# Side-chain replacements in a minibinder against a DUF4913 protein

The surface this binder covers is a mostly helical face, mixing small, hydrophobic and charged side chains, together with a neighbouring loop near the C-terminus. It belongs to a DUF4913 domain-containing protein from Actinomycetes. The binder has 81 residues and meets the target with its second and third helices.

Target sequence: MSEFDDFRDDDTESEPAEKEPELFYGSTDEFVRERLIHIYARRVGGGNASFRWAADWWNYSEAIARLEALWRAWEHLRLDGAIGSSAWWIEHADHHMPILLSTEGPFAKSEDSNRAGEPLPYTAPPEGLFPDMRNQI

Starting binder: SENEELDAALEQIRKEVKETLAELKKYGLSETSLKIYQKDFDSLAMIVERSNNVEVRRTKVKAAGALLVILQDILEEKKAQ

The two are predicted to dock like this:
């Protein structure tokens, strides 16, 4: 219950009903598997590739943090029809993804590879690591 | 125990995330972005608090720590501007 005391900069809301939308994806893993790796179809690994990615991204704490931030930002911003898509790209995706894909980033030592135009490599995480948050209310 | 250490680490990270977000507000991070990062932390913390699996808890505490470092880096970038 004390978790709800973290909102310090908000005035008391007078709105009559909570409008918390249901999540489109239930977890960071679903977001990565079903959306992110298809948007960023970069050639990775293998020889002279300019980008790195690890299929088992969930073994890298920085990657978990950045990808969970991207998922949460996407879930929030998809509801803002005026600026949400642009804000997600400019303020979140263009910031985090170049860091993750960098040959000097968290995946620098990954040997995982794909072919040009294919999704980023992906391996499913262990059970329980990314529970479906739609069932965690 | 490790679970006690993880609980203590999460509480320290929670405090520092709160402080860092307050500073980010002062240096011009939008209210929308502040709420997004707050929800991101809250999601990580909820998984730690509700899981009985020490490896899941450890992984999520480490991710929360990484989030804090990311926020601190953003703050330093804004201070340099």
């Amino acid at each position: 219950m004390s978790e709800f005391d973290d909102f310090r900069d908000d005035d008391t809301e007078s709105e009559p009903a909570e409008k918390e939308p249901e999540l489109f994806y239930g977890s960071t893993d679903e977001f990565v598997r079903e959306r992110l790796i298809h948007i960023y179809a970069r050639r990775v690994g293998g020889g002279n590739a300019s980008f790195r990615w690890a299929a088992d991204w969930w073994n890298y704490s920085e990657a978990i943090a950045r990808l969970e931030a991207l998922w949460r930002a996407w879930e929030h911003l998809r509801l803002d029809g005026a600026i949400g898509s642009s804000a997600w790209w400019i303020e979140h995706a263009d910031h985090h993804m170049p860091i993750l894909l960098s040959t000097e980033g968290p995946f620098a030592k990954s040997e995982d590879s794909n072919r040009a135009g294919e999704p980023l490599p992906y391996t499913a995480p262990p059970e329980g690591l990314f529970p479906d948050m739609r069932n965690q209310i | 125990s490790e679970n006690e250490e993880l609980d203590a680490a999460l509480e320290q990270i929670r405090k520092e995330v709160k402080e860092t977000l307050a500073e980010l507000k002062k240096y011009g991070l939008s209210e929308t972005s502040l709420k997004i990062y707050q929800k991101d932390f809250d999601s990580l913390a909820m998984i730690v608090e509700r899981s009985n699996n020490v490896e899941v808890r450890r992984t999520k505490v480490k991710a929360a720590g990484a989030l804090l470092v990311i926020l601190q880096d953003i703050l330093e970038e804004k201070k340099a501007q």

All structures and binding changes here are computed, and none has been checked by measurement. Each step makes one replacement in the template, meaning the best binder so far.

## Step 1: K39A

K39A, in helix 2, is predicted to boost binding. The binder's Lys39 forms a salt bridge with target Glu20, whereas alanine only grazes target Arg72. These contacts do not explain the gain, but Ala39 goes into the template.

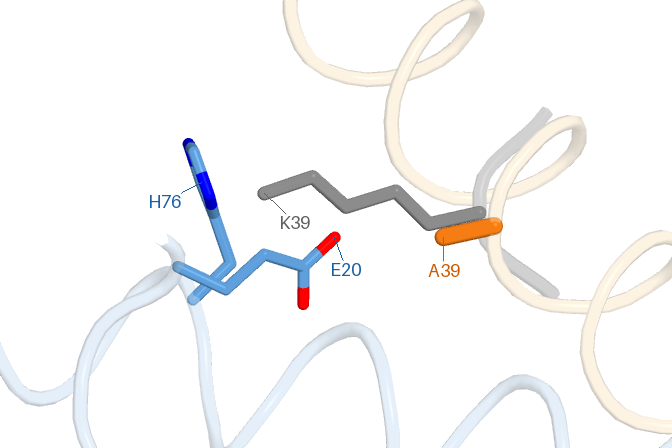
K39A near target Glu20 and His76, with the old side chain gray, the new one orange and target residues blue. These views use one predicted model apiece and draw its polar contacts as dashes; a bond that most other predictions lack is treated as absent in the text.

## Step 2: A66V

With A66V, computed binding goes down. Ala66 in helix 3 rests on target Ser61, and valine also reaches Glu62 and Ala65. Its branched side chain may crowd a spot where the helices run close together, so alanine stays.

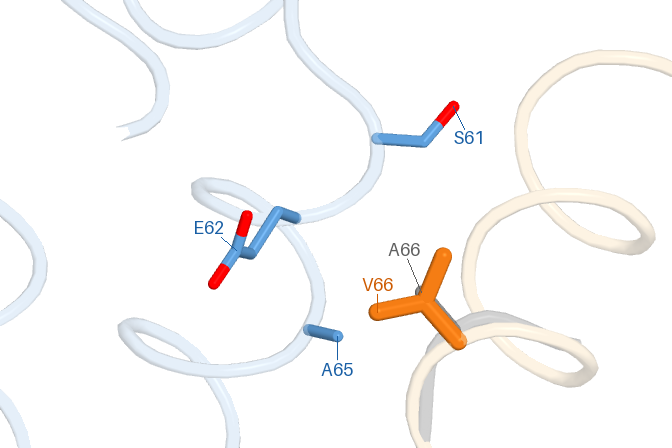
A66V beside target Ser61, Glu62 and Ala65.

## Step 3: I36L

Predicted affinity is lower with I36L. Ile36 in helix 2 lies against target Arg72, Ala73 and His76, and leucine loses Arg72. Other contacts shift both ways: binder Ser43 gains a hydrogen bond to target Glu68, while binder Tyr37 loses its bond to target His96. Isoleucine's branching seems to seat the helix better.

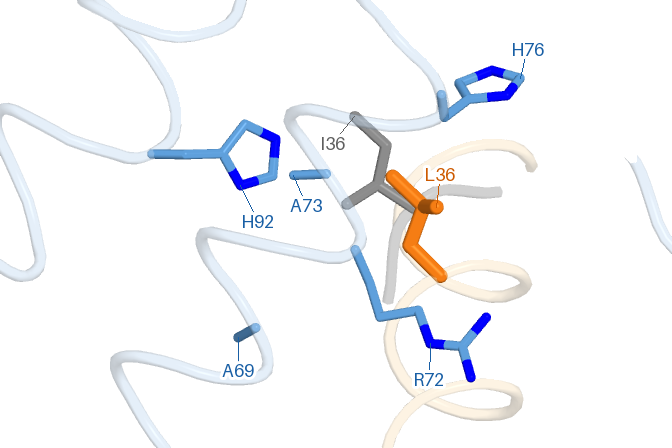
I36L among target Ala69, Arg72, Ala73, His76 and His92.

## Step 4: T32H

T32H is predicted to diminish binding. Thr32 in helix 2 only brushes target His76 and Leu77, while histidine hydrogen-bonds to the former and leans on the latter. The added contacts leave the decline unexplained, and threonine stays.

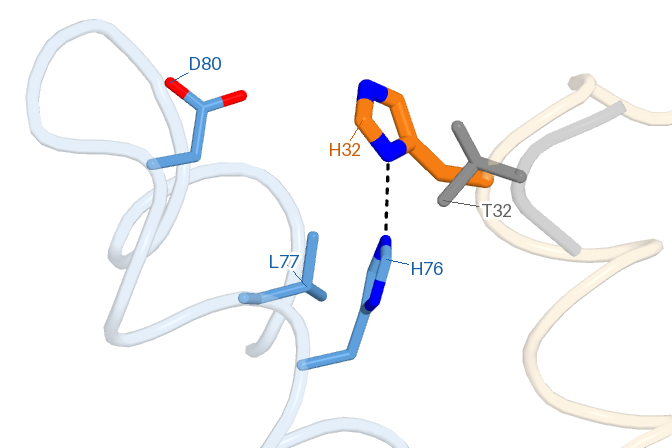
T32H with target His76, Leu77 and Asp80.

## Step 5: I47F

Computed binding goes down sharply with I47F. Ile47 in helix 2 meets Pro131 in the target's loop, and phenylalanine touches Met133 as well. Binder Asp40 meanwhile loses its hydrogen bond to the backbone of target Ala69, so the ring may be nudging the helix out of place.

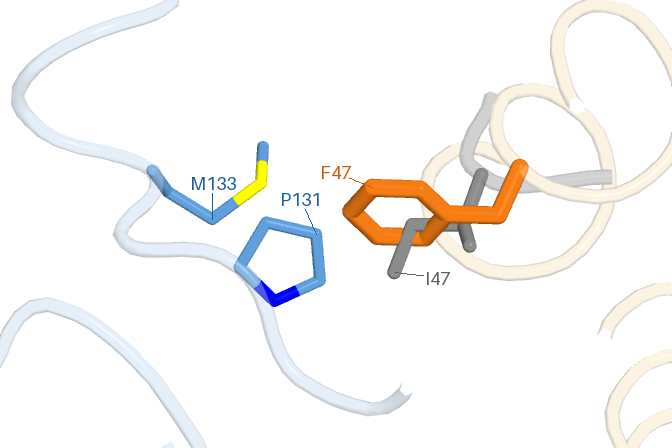
I47F against target Pro131 and Met133.

## Step 6: A63G

A63G greatly reduces predicted binding. Ala63 in helix 3 sits on target Ile64, but the glycine variant cannot be placed reliably on the target. Losing the methyl group and loosening the helix are both plausible causes.

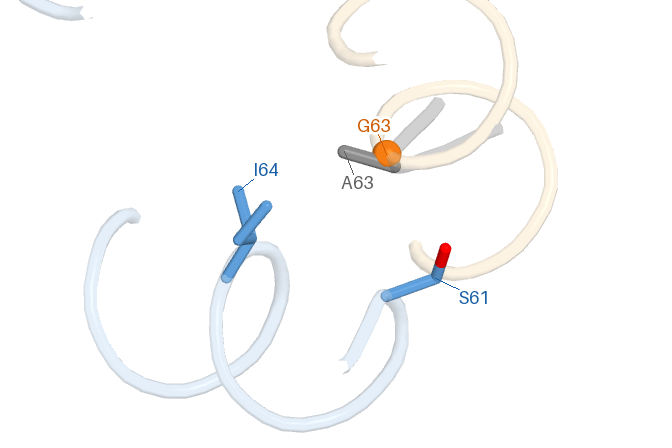
A63G next to target Ser61 and Ile64.

## Step 7: T59F

For T59F, predicted affinity is much lower. Thr59 in helix 3 contacts Leu129 in the target's loop. The variant yields no trustworthy bound structure, so it is only a guess that phenylalanine is too bulky here.

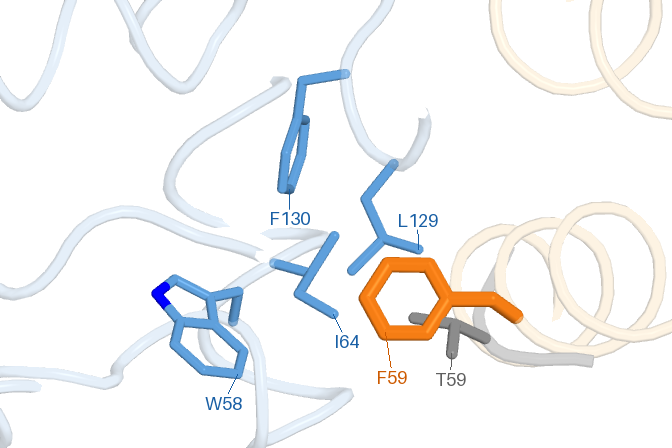
T59F with target Trp58, Ile64, Leu129 and Phe130.

## Step 8: K60W

K60W is predicted to boost binding greatly. Lys60 in helix 3 lies against target Leu129 and hydrogen-bonds to its backbone. Tryptophan keeps that bond and spreads over target Ile64, Glu68 and Phe130.

The indole probably suits this site because it combines a hydrogen-bond donor with a broad face that bridges the target's helix and loop. Binder Ser43 also gains a hydrogen bond to target Glu68. The template becomes K39A/K60W.

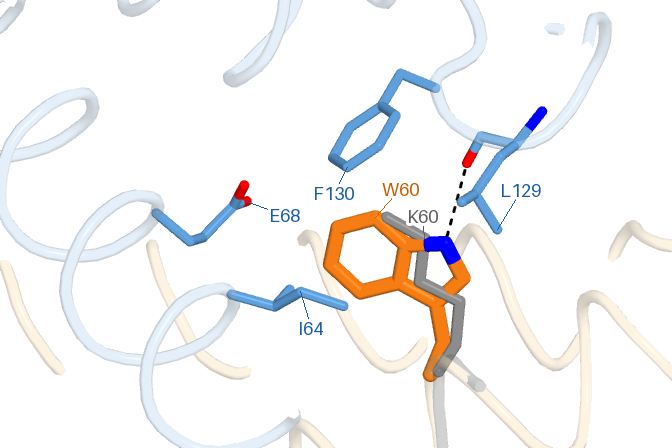
K60W among target Ile64, Glu68, Leu129 and Phe130.

## Step 9: I47E

Predicted binding is strongly reduced by I47E. In this template Ile47 rests on target Pro131 and Met133, and glutamate hardly reaches either. A carboxylate is costly to strip of water, which likely makes it a poor partner for this nonpolar patch.

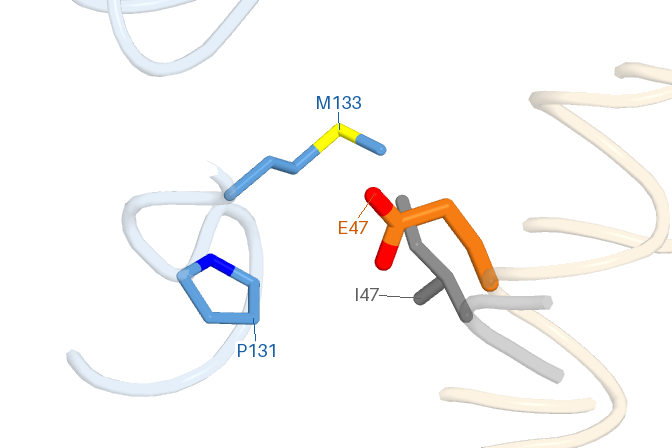
I47E beside target Pro131 and Met133.

## Step 10: A63G

When A63G is made in the Trp60 template, computed binding again goes down steeply. This time there is a structure to inspect: glycine only skims target Ser61, Ile64 and Ala65, where alanine sits snugly on Ile64. That supports a packing role for the methyl group.

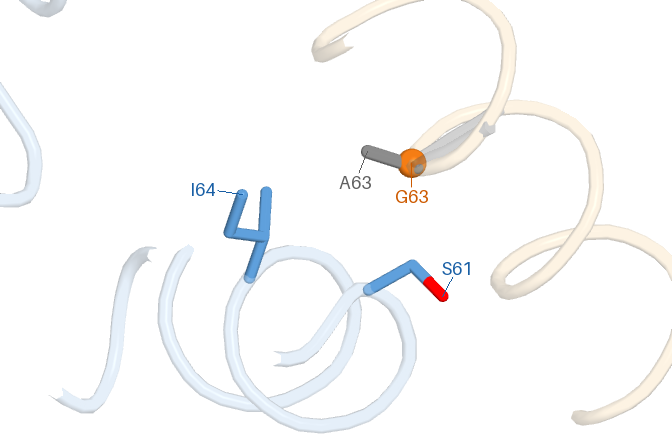
A63G near target Ser61 and Ile64.

## Step 11: I36Q

I36Q gives much lower predicted affinity. Ile36 now nestles among target Ala73, His76, Leu77 and His92, while glutamine retains only a faint touch on His92. Binder Tyr37 also loses its hydrogen bond to target His96. A flexible polar amide apparently cannot replace this hydrophobic anchor.

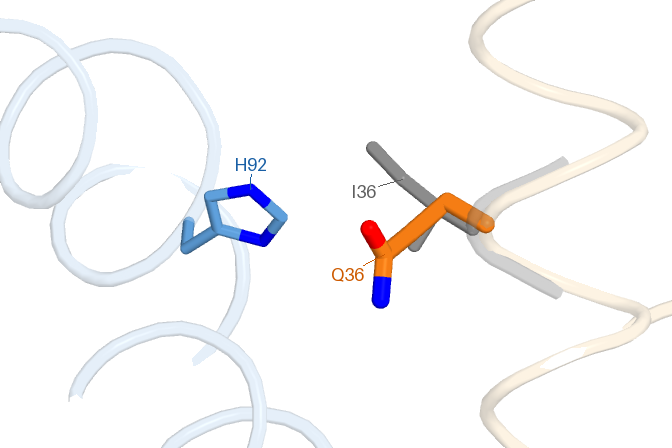
I36Q near target His92, with the old binder superimposed on the new pose.

## Step 12: W60M

W60M is predicted to diminish binding substantially. Methionine contacts target Ile64, Leu129 and Phe130, but gives up tryptophan's contact with Glu68 and its hydrogen bond to the Leu129 backbone. Lysine offers a donor and methionine a hydrophobic surface, and the site seems to want both.

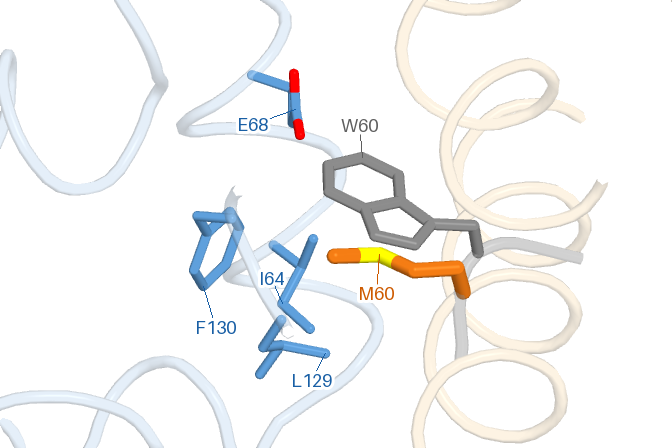
W60M with target Ile64, Glu68, Leu129 and Phe130.

## Step 13: I47L

With I47L, predicted affinity is far lower. Leucine meets target Pro131 and Met133 just as isoleucine does, so the contacts offer no explanation. Taken with the phenylalanine and glutamate results, this suggests that exact shape matters alongside hydrophobicity.

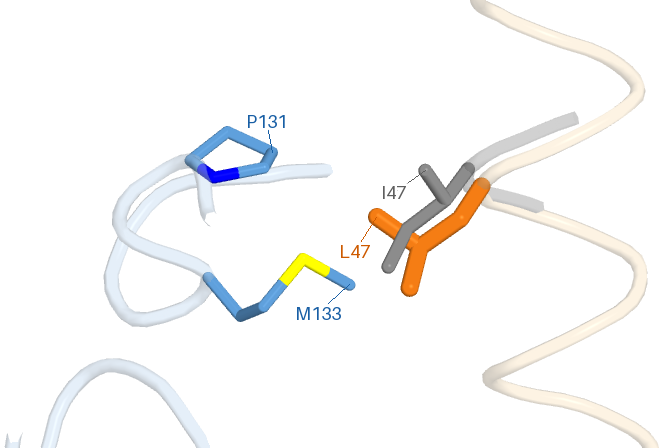
I47L next to target Pro131 and Met133.

## Step 14: T32Y

T32Y sends computed binding down a long way. Tyrosine settles on target Leu77, which threonine scarcely reaches, but binder Tyr37 loses its hydrogen bond to target His96. Both rings tried at position 32 fare worse than threonine, hinting that this edge favors a small residue.

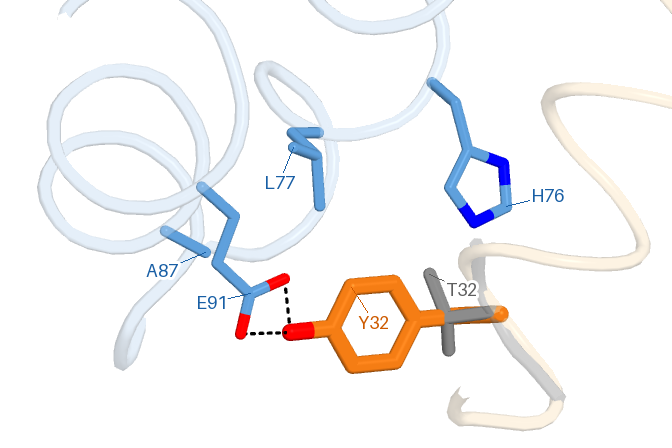
T32Y among target His76, Leu77, Ala87 and Glu91.

## Step 15: E77R

Predicted binding is essentially unchanged by E77R. Either side chain at this helix 3 position makes only glancing contact with target His95, so it is probably too peripheral for its charge to matter. The template keeps Glu77.

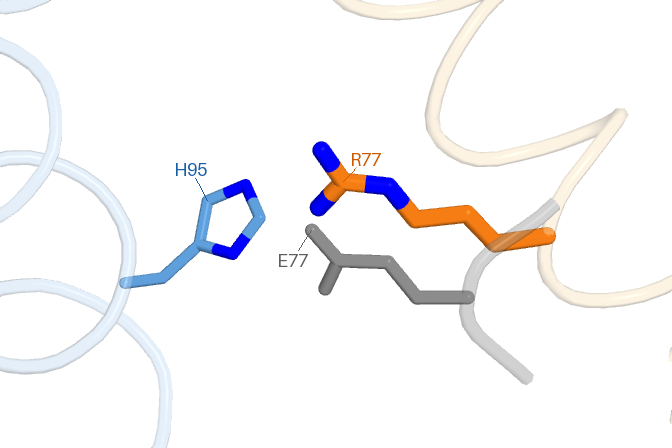
E77R near target His95.

## Step 16: A63I

A63I markedly reduces predicted binding. Isoleucine adds target Ala65 to alanine's contact with Ile64, while binder Val56 comes away from target Leu129. The extra bulk may wedge helix 3 outward. Given the glycine results, alanine looks like the size that fits.

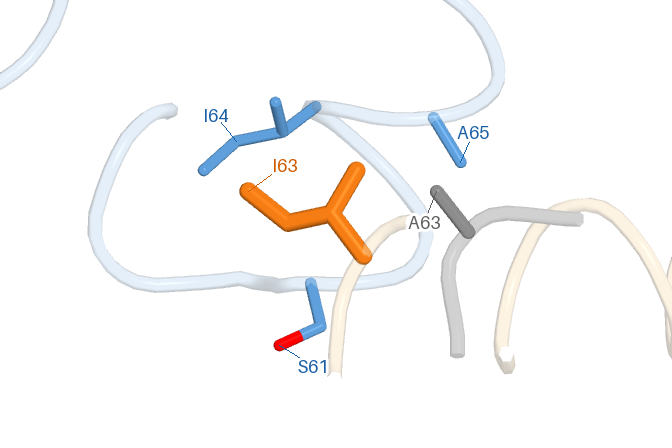
A63I against target Ser61, Ile64 and Ala65.

## Step 17: S43F

Computed binding goes down heavily with S43F. Ser43 in helix 2 hydrogen-bonds to target Glu68 and Arg72. Phenylalanine presses against both, plus Trp71 and Met133, but cannot make those bonds, and binder Trp60 loses contact with target Glu68. Covering charged groups without a polar partner is a likely cost.

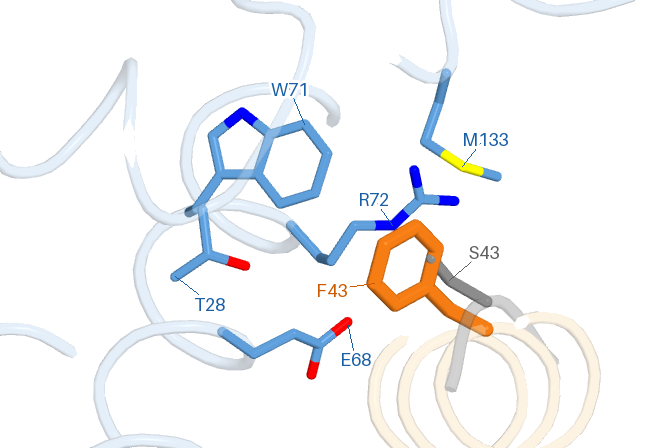
S43F with target Thr28, Glu68, Trp71, Arg72 and Met133.

## Step 18: Y37T

Predicted affinity is lower for Y37T. Tyr37 in helix 2 hydrogen-bonds to target His96, whereas threonine makes no lasting contact. Binder Ile36 also loses target Leu77 and His92, so tyrosine's reach may help hold its neighbour in place.

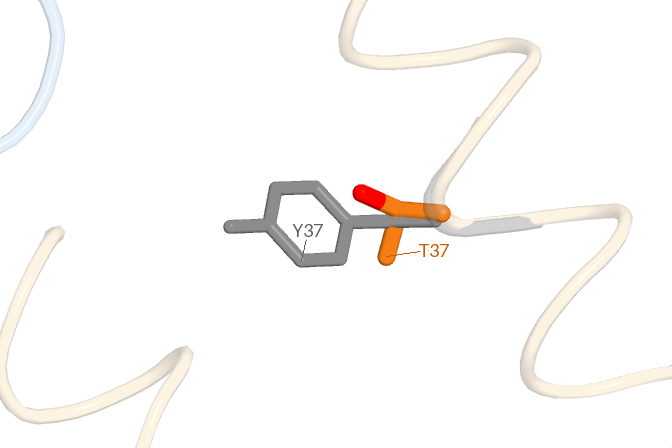
Y37T, with the old binder superimposed on the new pose and no target residue near enough to show.

## Step 19: D40A

D40A improves predicted binding. Asp40 in helix 2 lies against target Glu68, Ala69 and Arg72 and hydrogen-bonds to the Ala69 backbone, but its negative charge is close to that of Glu68. Alanine keeps the packing, and binder Tyr37 now settles against target Ala69 and His96. Relief of the repulsion probably outweighs the lost hydrogen bond, and Ala40 is kept.

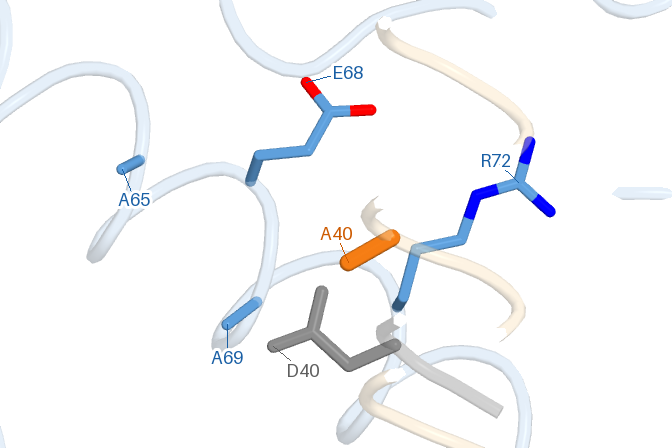
D40A beside target Ala65, Glu68, Ala69 and Arg72.

## The resulting binder: K39A/D40A/K60W

The best design overall is K39A/D40A/K60W. Its predicted affinity is much higher than that of the start, and its interface is modelled with confidence.

Final binder: SENEELDAALEQIRKEVKETLAELKKYGLSETSLKIYQAAFDSLAMIVERSNNVEVRRTWVKAAGALLVILQDILEEKKAQ

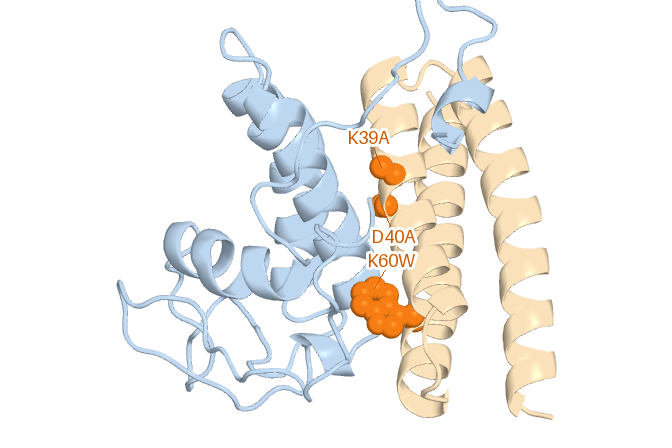
The whole final complex, with the target pale blue, the binder pale orange and side chains that differ from the start as orange spheres.

## What this target wants from a binder

On binder helix 3, the predictions favor tryptophan at position 60, covering target Ile64, Glu68 and Phe130 while hydrogen-bonding to the Leu129 backbone. Around it they favor small side chains: Thr59, Ala63 and Ala66.

On helix 2, they favor isoleucine at 36, against the target patch around His76, and at 47, against target Pro131 and Met133. Even leucine falls short at both. Binder Tyr37 and Ser43 supply hydrogen bonds to target His96 and Arg72, respectively. Alanine is preferred to aspartate at 40 and, for unclear reasons, to lysine at 39.

The predictions argue against acidic residues at binder positions 40 and 47, glutamine at 36, glycine at 63, branched side chains at 63 and 66, and the aromatic rings tried at 32, 43, 47 and 59. Several of these add contacts yet lower predicted affinity, so fit and chemistry appear to count for more than how much of the target a side chain touches.